The target is the bacterial endoribonuclease YbeY: MNSETFTITNKTKGALPSVPFAKIKDIAMGKGYSLSLVFIGERRSKKLNGSYRNKNKSTNVLSFTLDKKNGEIFITPAVVKKQTKKFGRNFQNLVAFLFIHGLMHLKGMDHGSTMERAEQKLRKQFGI

The starting binder is a nanobody, numbered sequentially along its chain: DVQLVESGGGLVQPGGSLRLSCAASGRTDTIYIMGWFRQAPGKEREFIGAITIITGVTYYAVSEKGRFTISRDNSKNTLYLQMNSLRPEDTAVYYCAAQRRLGLLGEEENYDYWGQGTLVTVSS

Structure prediction before any mutation:
Amino acid sequence: MNSETFTITNKTKGALPSVPFAKIKDIAMGKGYSLSLVFIGERRSKKLNGSYRNKNKSTNVLSFTLDKKNGEIFITPAVVKKQTKKFGRNFQNLVAFLFIHGLMHLKGMDHGSTMERAEQKLRKQFGI
Amino acid sequence: DVQLVESGGGLVQPGGSLRLSCAASGRTDTIYIMGWFRQAPGKEREFIGAITIITGVTYYAVSEKGRFTISRDNSKNTLYLQMNSLRPEDTAVYYCAAQRRLGLLGEEENYDYWGQGTLVTVSS
């Protein structure tokens, strides 16, 4: 779903999971925050991860702050599918889980108990 | 590496329009953001707007809302800045710049490559 402050771009051949991304974004970041959610393949993920994080491997989610009111989140479905058993979550649920995690990083939260509580609260609201 | 060359600057009357171009060449596959900056006489360089290459999404400085439009021709690695309703205070050297990362859009230090600039003069 695309809106004035939320855009989804699918750079993969797979179908997008049925997750209420826009509603989750609005609750987490506010309606005034502009978010671009991008689904990418493993090759693009590896390149992004290497260029930004100095790692030569693909990853499940990457978050980039572009300014105070703009950010981008990249999710790699091929990696997420490989991790469903590790997380104990089906594909659709794991995508939502990682999307929420990415949103917390865009809010400027660091790993720790405060971030974990914020994630859990938001996940509870959406049954994730 | 990456080279950026701006063109399209010149003299234009108030109320007029002008389209700037920025041709990118070299290792352009390493670029994630392309943007426009300008520097008026006696002022610091200011951010105008940018495009993220993977998605084509454009972002603008609040002050430039509505008069300027950024676009990109993916097949030619060319970034454009369409400027409408030009005013004398838009007189500046306009720079094209690019980042090898998805970093903060308005931070000049994040831009790895810069063009030489093209002068725009808005005067009657």

All structures and binding effects here are computed predictions that experiments would have to confirm.

## Mutant 1: position 102

Changing L to M at position 102, in the binder's CDR3, is computed to be favorable. Leucine rests against the target's F64 and F74, and methionine keeps both contacts while also reaching E72. Its longer, more flexible side chain may fit these aromatic rings better. This mutant becomes the template, the design on which further changes are made.

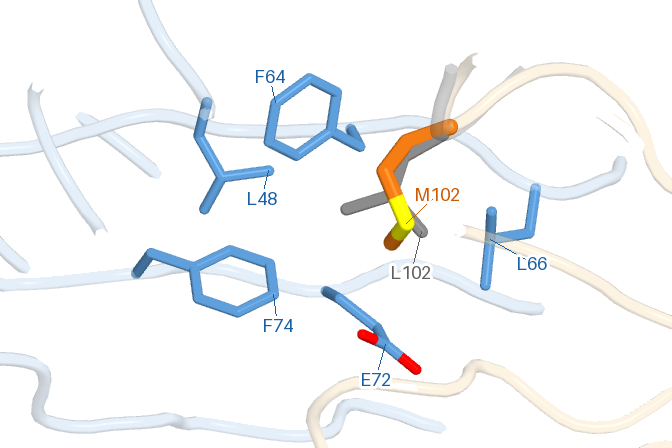
L to M at position 102, with the old side chain in gray, the new one in orange and target residues, including F64, E72 and F74, in blue. These views use one predicted model apiece and draw its polar contacts as dashes; the text goes by what most predictions agree on, which may be fewer bonds.

## Mutant 2: position 32

In CDR1, Y to R at position 32 is predicted to be damaging. Tyrosine lies against the target's L48 and S51 and hydrogen-bonds to S51. Arginine preserves the bond but loses the packing, which suggests that nonpolar contact matters on this helix. The template keeps Y32.

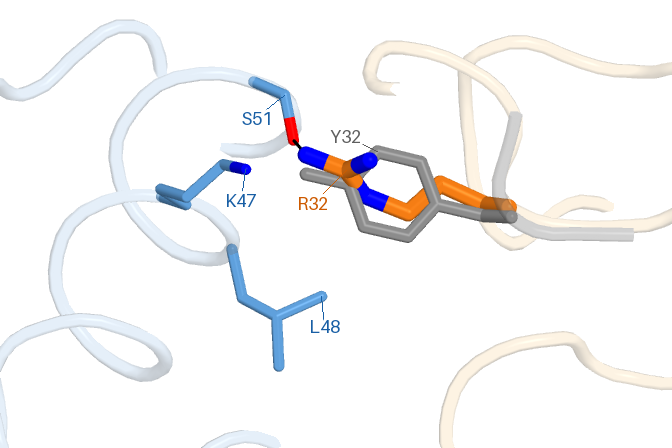
Y to R at position 32, beside target residues K47, L48 and S51.

## Mutant 3: positions 104 and 105

Together, L to D at position 104 and L to V at position 105 are computed to be strongly unfavorable. Residue 104 still touches the target's L66 but trades T65 for D67, bringing like charges together. Valine retains the backbone hydrogen bond with L66 but no longer packs against it. Either change could be responsible, and neither is kept.

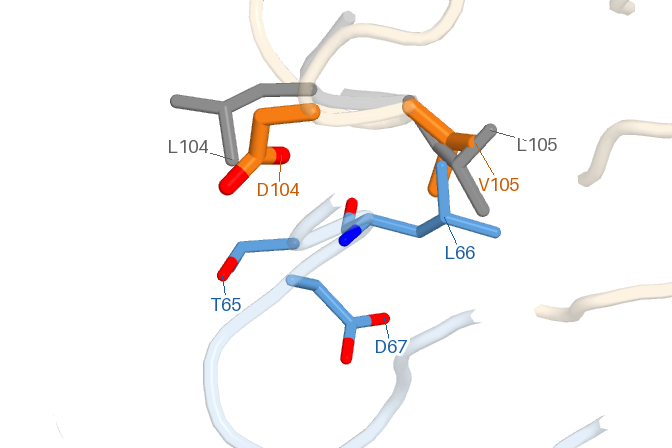
L to D at position 104 and L to V at position 105, near target residues T65, L66 and D67.

## Mutant 4: position 59

Y to E at position 59, in CDR2, is predicted to be very damaging. The template's tyrosine contacts the target's L66 and N70 and hydrogen-bonds to E72. The mutant has no reliable modelled pose, but replacing the ring with a negative charge near E72 is a plausible cause. Tyrosine stays.

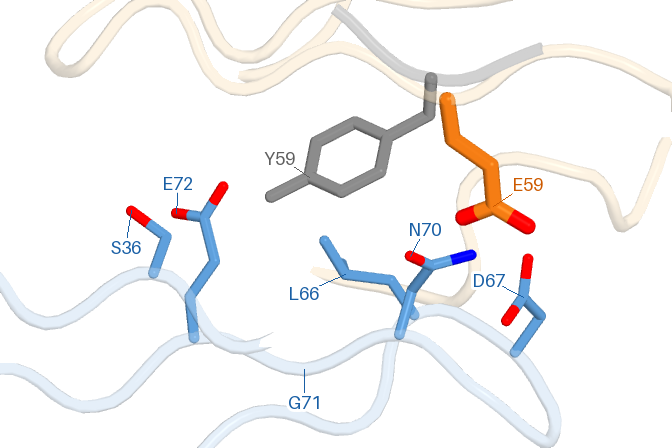
Y to E at position 59, overlaid on the template's pose near target residues L66, N70 and E72.

## Mutant 5: position 105

A lone change of L to D at position 105 is computed to be highly unfavorable and is dropped. Leucine meets the target's L66 through both packing and a backbone hydrogen bond. The mutant cannot be placed with confidence, though a charged aspartate would presumably be a poor partner for that nonpolar side chain.

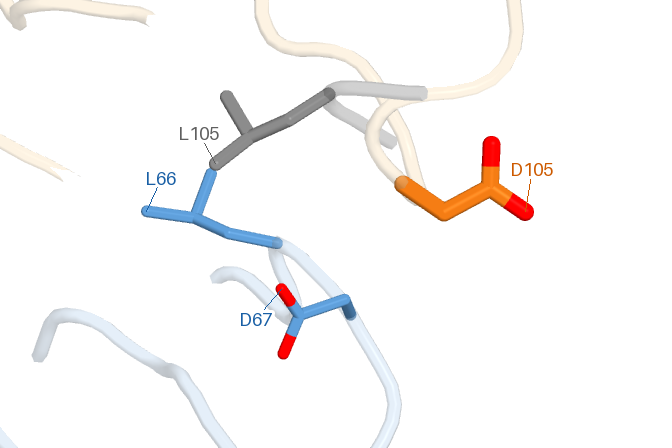
L to D at position 105, laid onto the template's pose beside target residues L66 and D67.

## Mutant 6: positions 52 and 55

Pairing T to V at position 52 with T to L at position 55 is predicted to be severely damaging. In the template, T52 touches and hydrogen-bonds to the target's E72, while T55 sits against the target's V38. Valine lacks the hydroxyl for that bond, and leucine may be too bulky, but the new arrangement is uncertain and the effects cannot be separated. Both threonines remain.

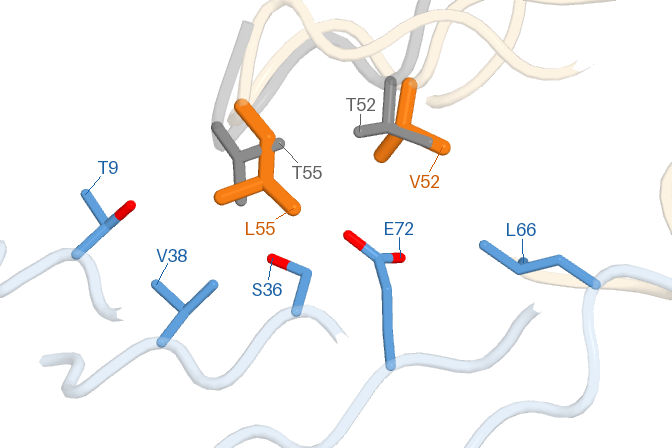
T to V at position 52 and T to L at position 55, with target residues including V38, L66 and E72.

## Mutant 7: position 105

L to P at position 105 is computed to be strongly unfavorable, leaving the template unchanged. No trustworthy complex emerges. Proline has no backbone NH and restricts the loop's shape, so it may disrupt leucine's backbone pairing with the target's L66 as well as the packing.

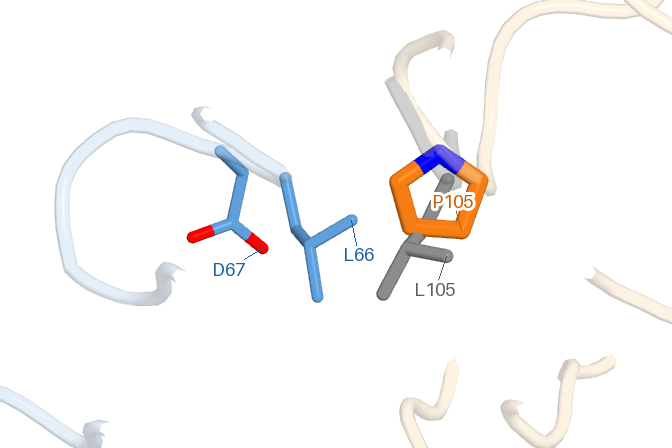
L to P at position 105, next to target residues L66 and D67.

## Mutant 8: positions 54 and 105

This mutant combines I to V at position 54 with L to Y at position 105, and is predicted to be very damaging. The template's I54 nestles against the target's L48 and F74, and its L105 against the target's L66. Valine might underfill one site and tyrosine crowd the other, though there is no dependable pose to check either idea. Neither change carries forward.

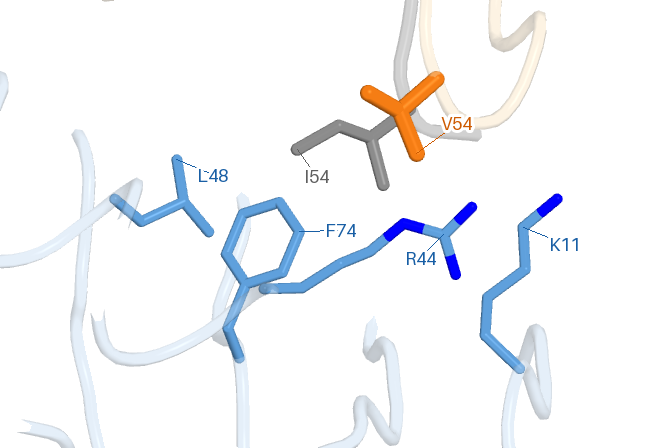
I to V at position 54, overlaid on the template's pose among target residues K11, R44, L48 and F74.

## Mutant 9: position 105

Changing L to A at position 105 is computed to be highly unfavorable, so leucine stays. The mutant's placement is unresolved. Alanine can in principle make the same backbone bond to the target's L66, which suggests that leucine's side-chain packing is important in its own right.

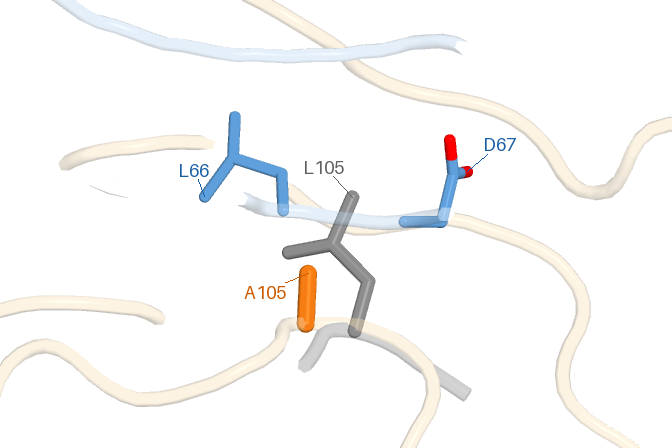
L to A at position 105, near target residues L66 and D67.

## Mutant 10: positions 32 and 105

Y to L at position 32 and L to I at position 105 are jointly predicted to be advantageous. L32 holds on to the target's L48 while giving up S51, and I105 preserves both the backbone bond and the packing with the target's L66. Elsewhere, the binder's T52 and T55 gain contacts with the target's L66 and F74, respectively. The interface may be settling more snugly, although neither change can be credited alone. Both enter the template.

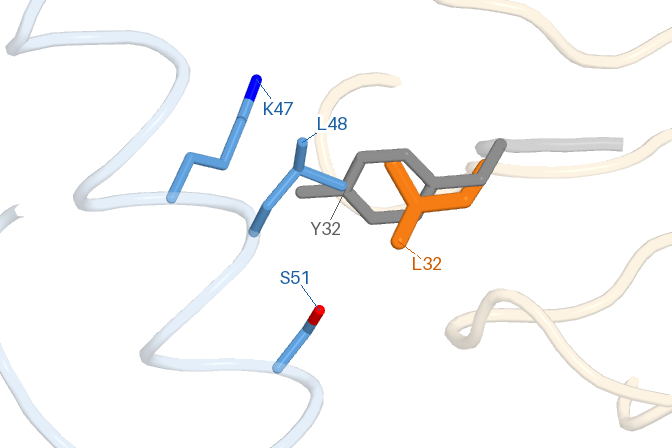
Y to L at position 32, beside target residues K47, L48 and S51.

## Mutant 11: position 104

L to P at position 104 is predicted to be tolerated, with essentially no difference from the template. Leucine leans on the target's T65 and L66, whereas proline only grazes them. A new contact between the binder's R101 and the target's S51 may offset the loss. The template retains leucine.

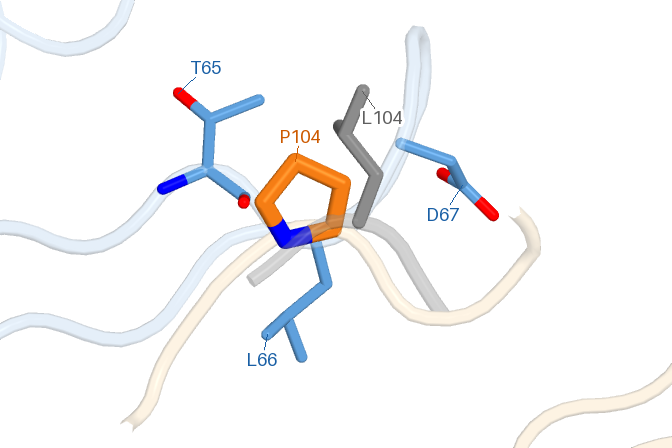
L to P at position 104, alongside target residues T65, L66 and D67.

## Mutant 12: position 54

I to R at position 54 is computed to be strongly unfavorable and is not adopted. Isoleucine covers the target's L48 and F74, while its backbone hydrogen-bonds to K11. The mutant yields no convincing pose, perhaps because a long, charged side chain is hard to bury in this hydrophobic spot.

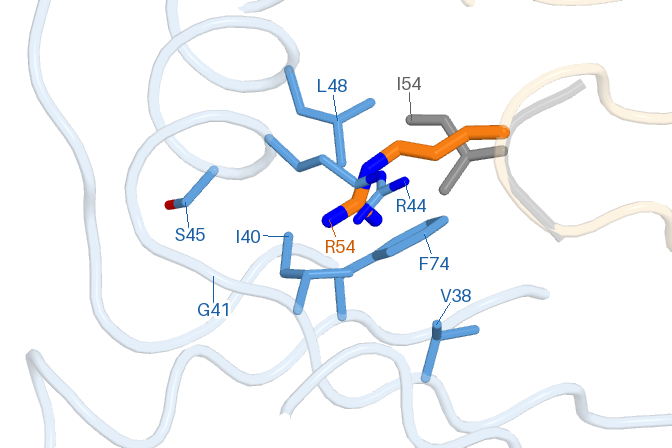
I to R at position 54, laid onto the template's pose near target residues including I40, R44, L48 and F74.

## Mutant 13: positions 102 and 104

The combination of M to L at position 102 and L to K at position 104 is predicted to be damaging. Like methionine, L102 contacts the target's F64 and F74, while K104 keeps the target's L66 but loses T65. The binder's I54 picks up the target's R44, but its T52 and T55 lose their contacts with the target's L66 and F74. Mutant 1 suggests that removing methionine contributes, though lysine's share is unknown. The template stands.

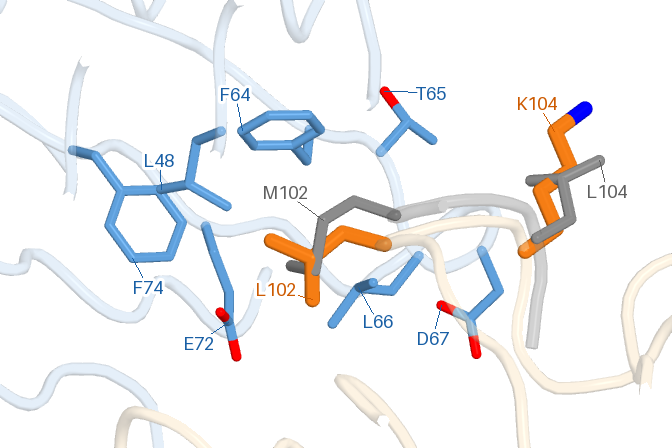
M to L at position 102 and L to K at position 104, with target residues including F64, T65, L66 and F74.

## Mutant 14: position 55

T to N at position 55 is computed to be favorable. Threonine touches the target's V38 and F74, whereas asparagine lies against T9 and V38 and hydrogen-bonds to S36 and E72. An amide can both donate and accept hydrogen bonds, and these probably outweigh losing F74 and the contact between the binder's T52 and the target's L66. N55 joins the template.

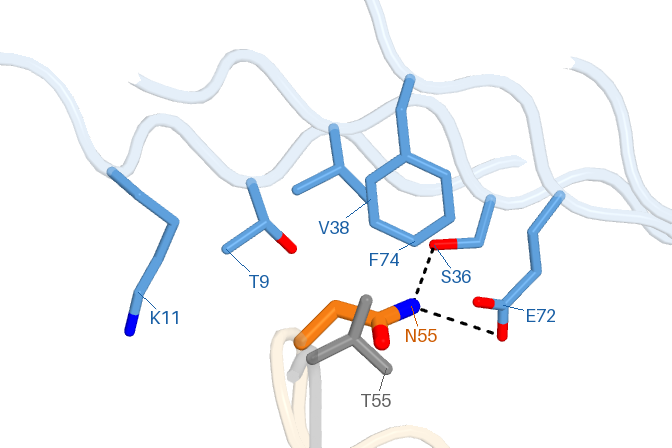
T to N at position 55, among target residues including T9, S36, V38 and E72.

## Mutant 15: position 52

Changing T to R at position 52 is predicted to be severely damaging. Threonine sits against the target's E72 and hydrogen-bonds to it. Arginine would complement that charge, yet the mutant cannot be positioned reliably, possibly because there is room only for a small residue. Threonine is retained.

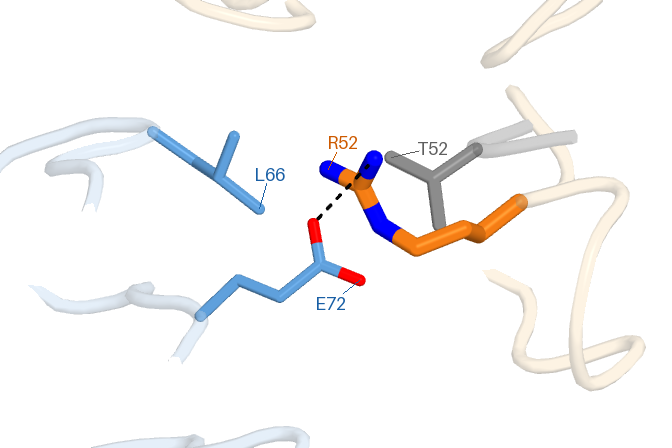
T to R at position 52, near target residues L66 and E72.

## Mutant 16: position 29

In CDR1, D to W at position 29 is computed to be roughly neutral. Both residues hydrogen-bond to the target's K47 through their backbone, which may explain the indifference. The starting design's salt bridge to K47 is already absent from the template's model. D29 stays.

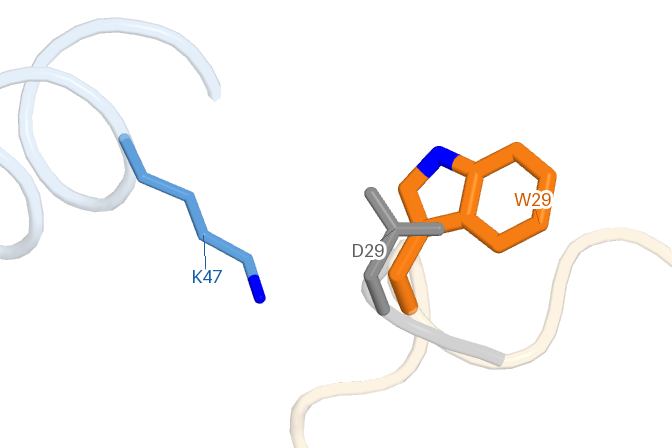
D to W at position 29, beside target residue K47.

## What the predictions favor

The best design is mutant 14, predicted to bind far better than the start. It carries Y to L at position 32, T to N at position 55, L to M at position 102 and L to I at position 105.

Its sequence is: DVQLVESGGGLVQPGGSLRLSCAASGRTDTILIMGWFRQAPGKEREFIGAITIINGVTYYAVSEKGRFTISRDNSKNTLYLQMNSLRPEDTAVYYCAAQRRMGLIGEEENYDYWGQGTLVTVSS

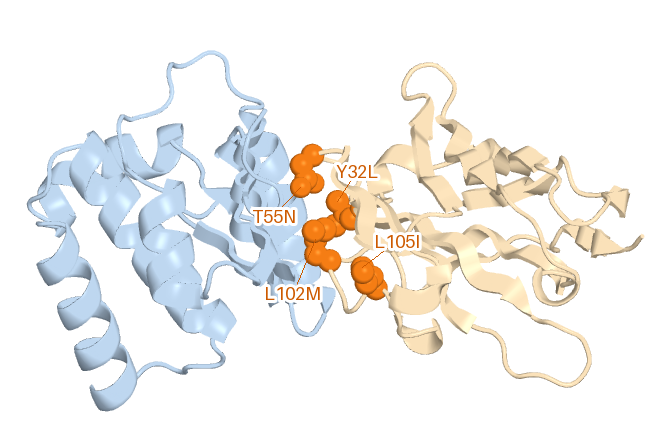
The whole final complex, with the target in pale blue, the binder in pale orange and side chains that differ from the start as orange spheres.

In this confidently modelled interface, nonpolar binder side chains cover a hydrophobic patch on YbeY: L32 meets L48, I54 meets L48 and F74, M102 meets F64 and F74, and L104 and I105 meet L66. The predictions favor methionine over leucine at position 102, and leucine or isoleucine at position 105, where packing accompanies a backbone hydrogen bond.

Around the target's E72, they favor neutral hydrogen-bonding residues on the binder: a small threonine at position 52, asparagine at 55 and tyrosine at 59. Positions 29 and 104 appear more forgiving, tolerating tryptophan and proline, respectively.

The changes to avoid, by these predictions, are arginine at positions 32, 52 or 54, glutamate at 59, and aspartate, alanine or proline at 105. Charge at position 104 is also suspect, although it appears only alongside other changes.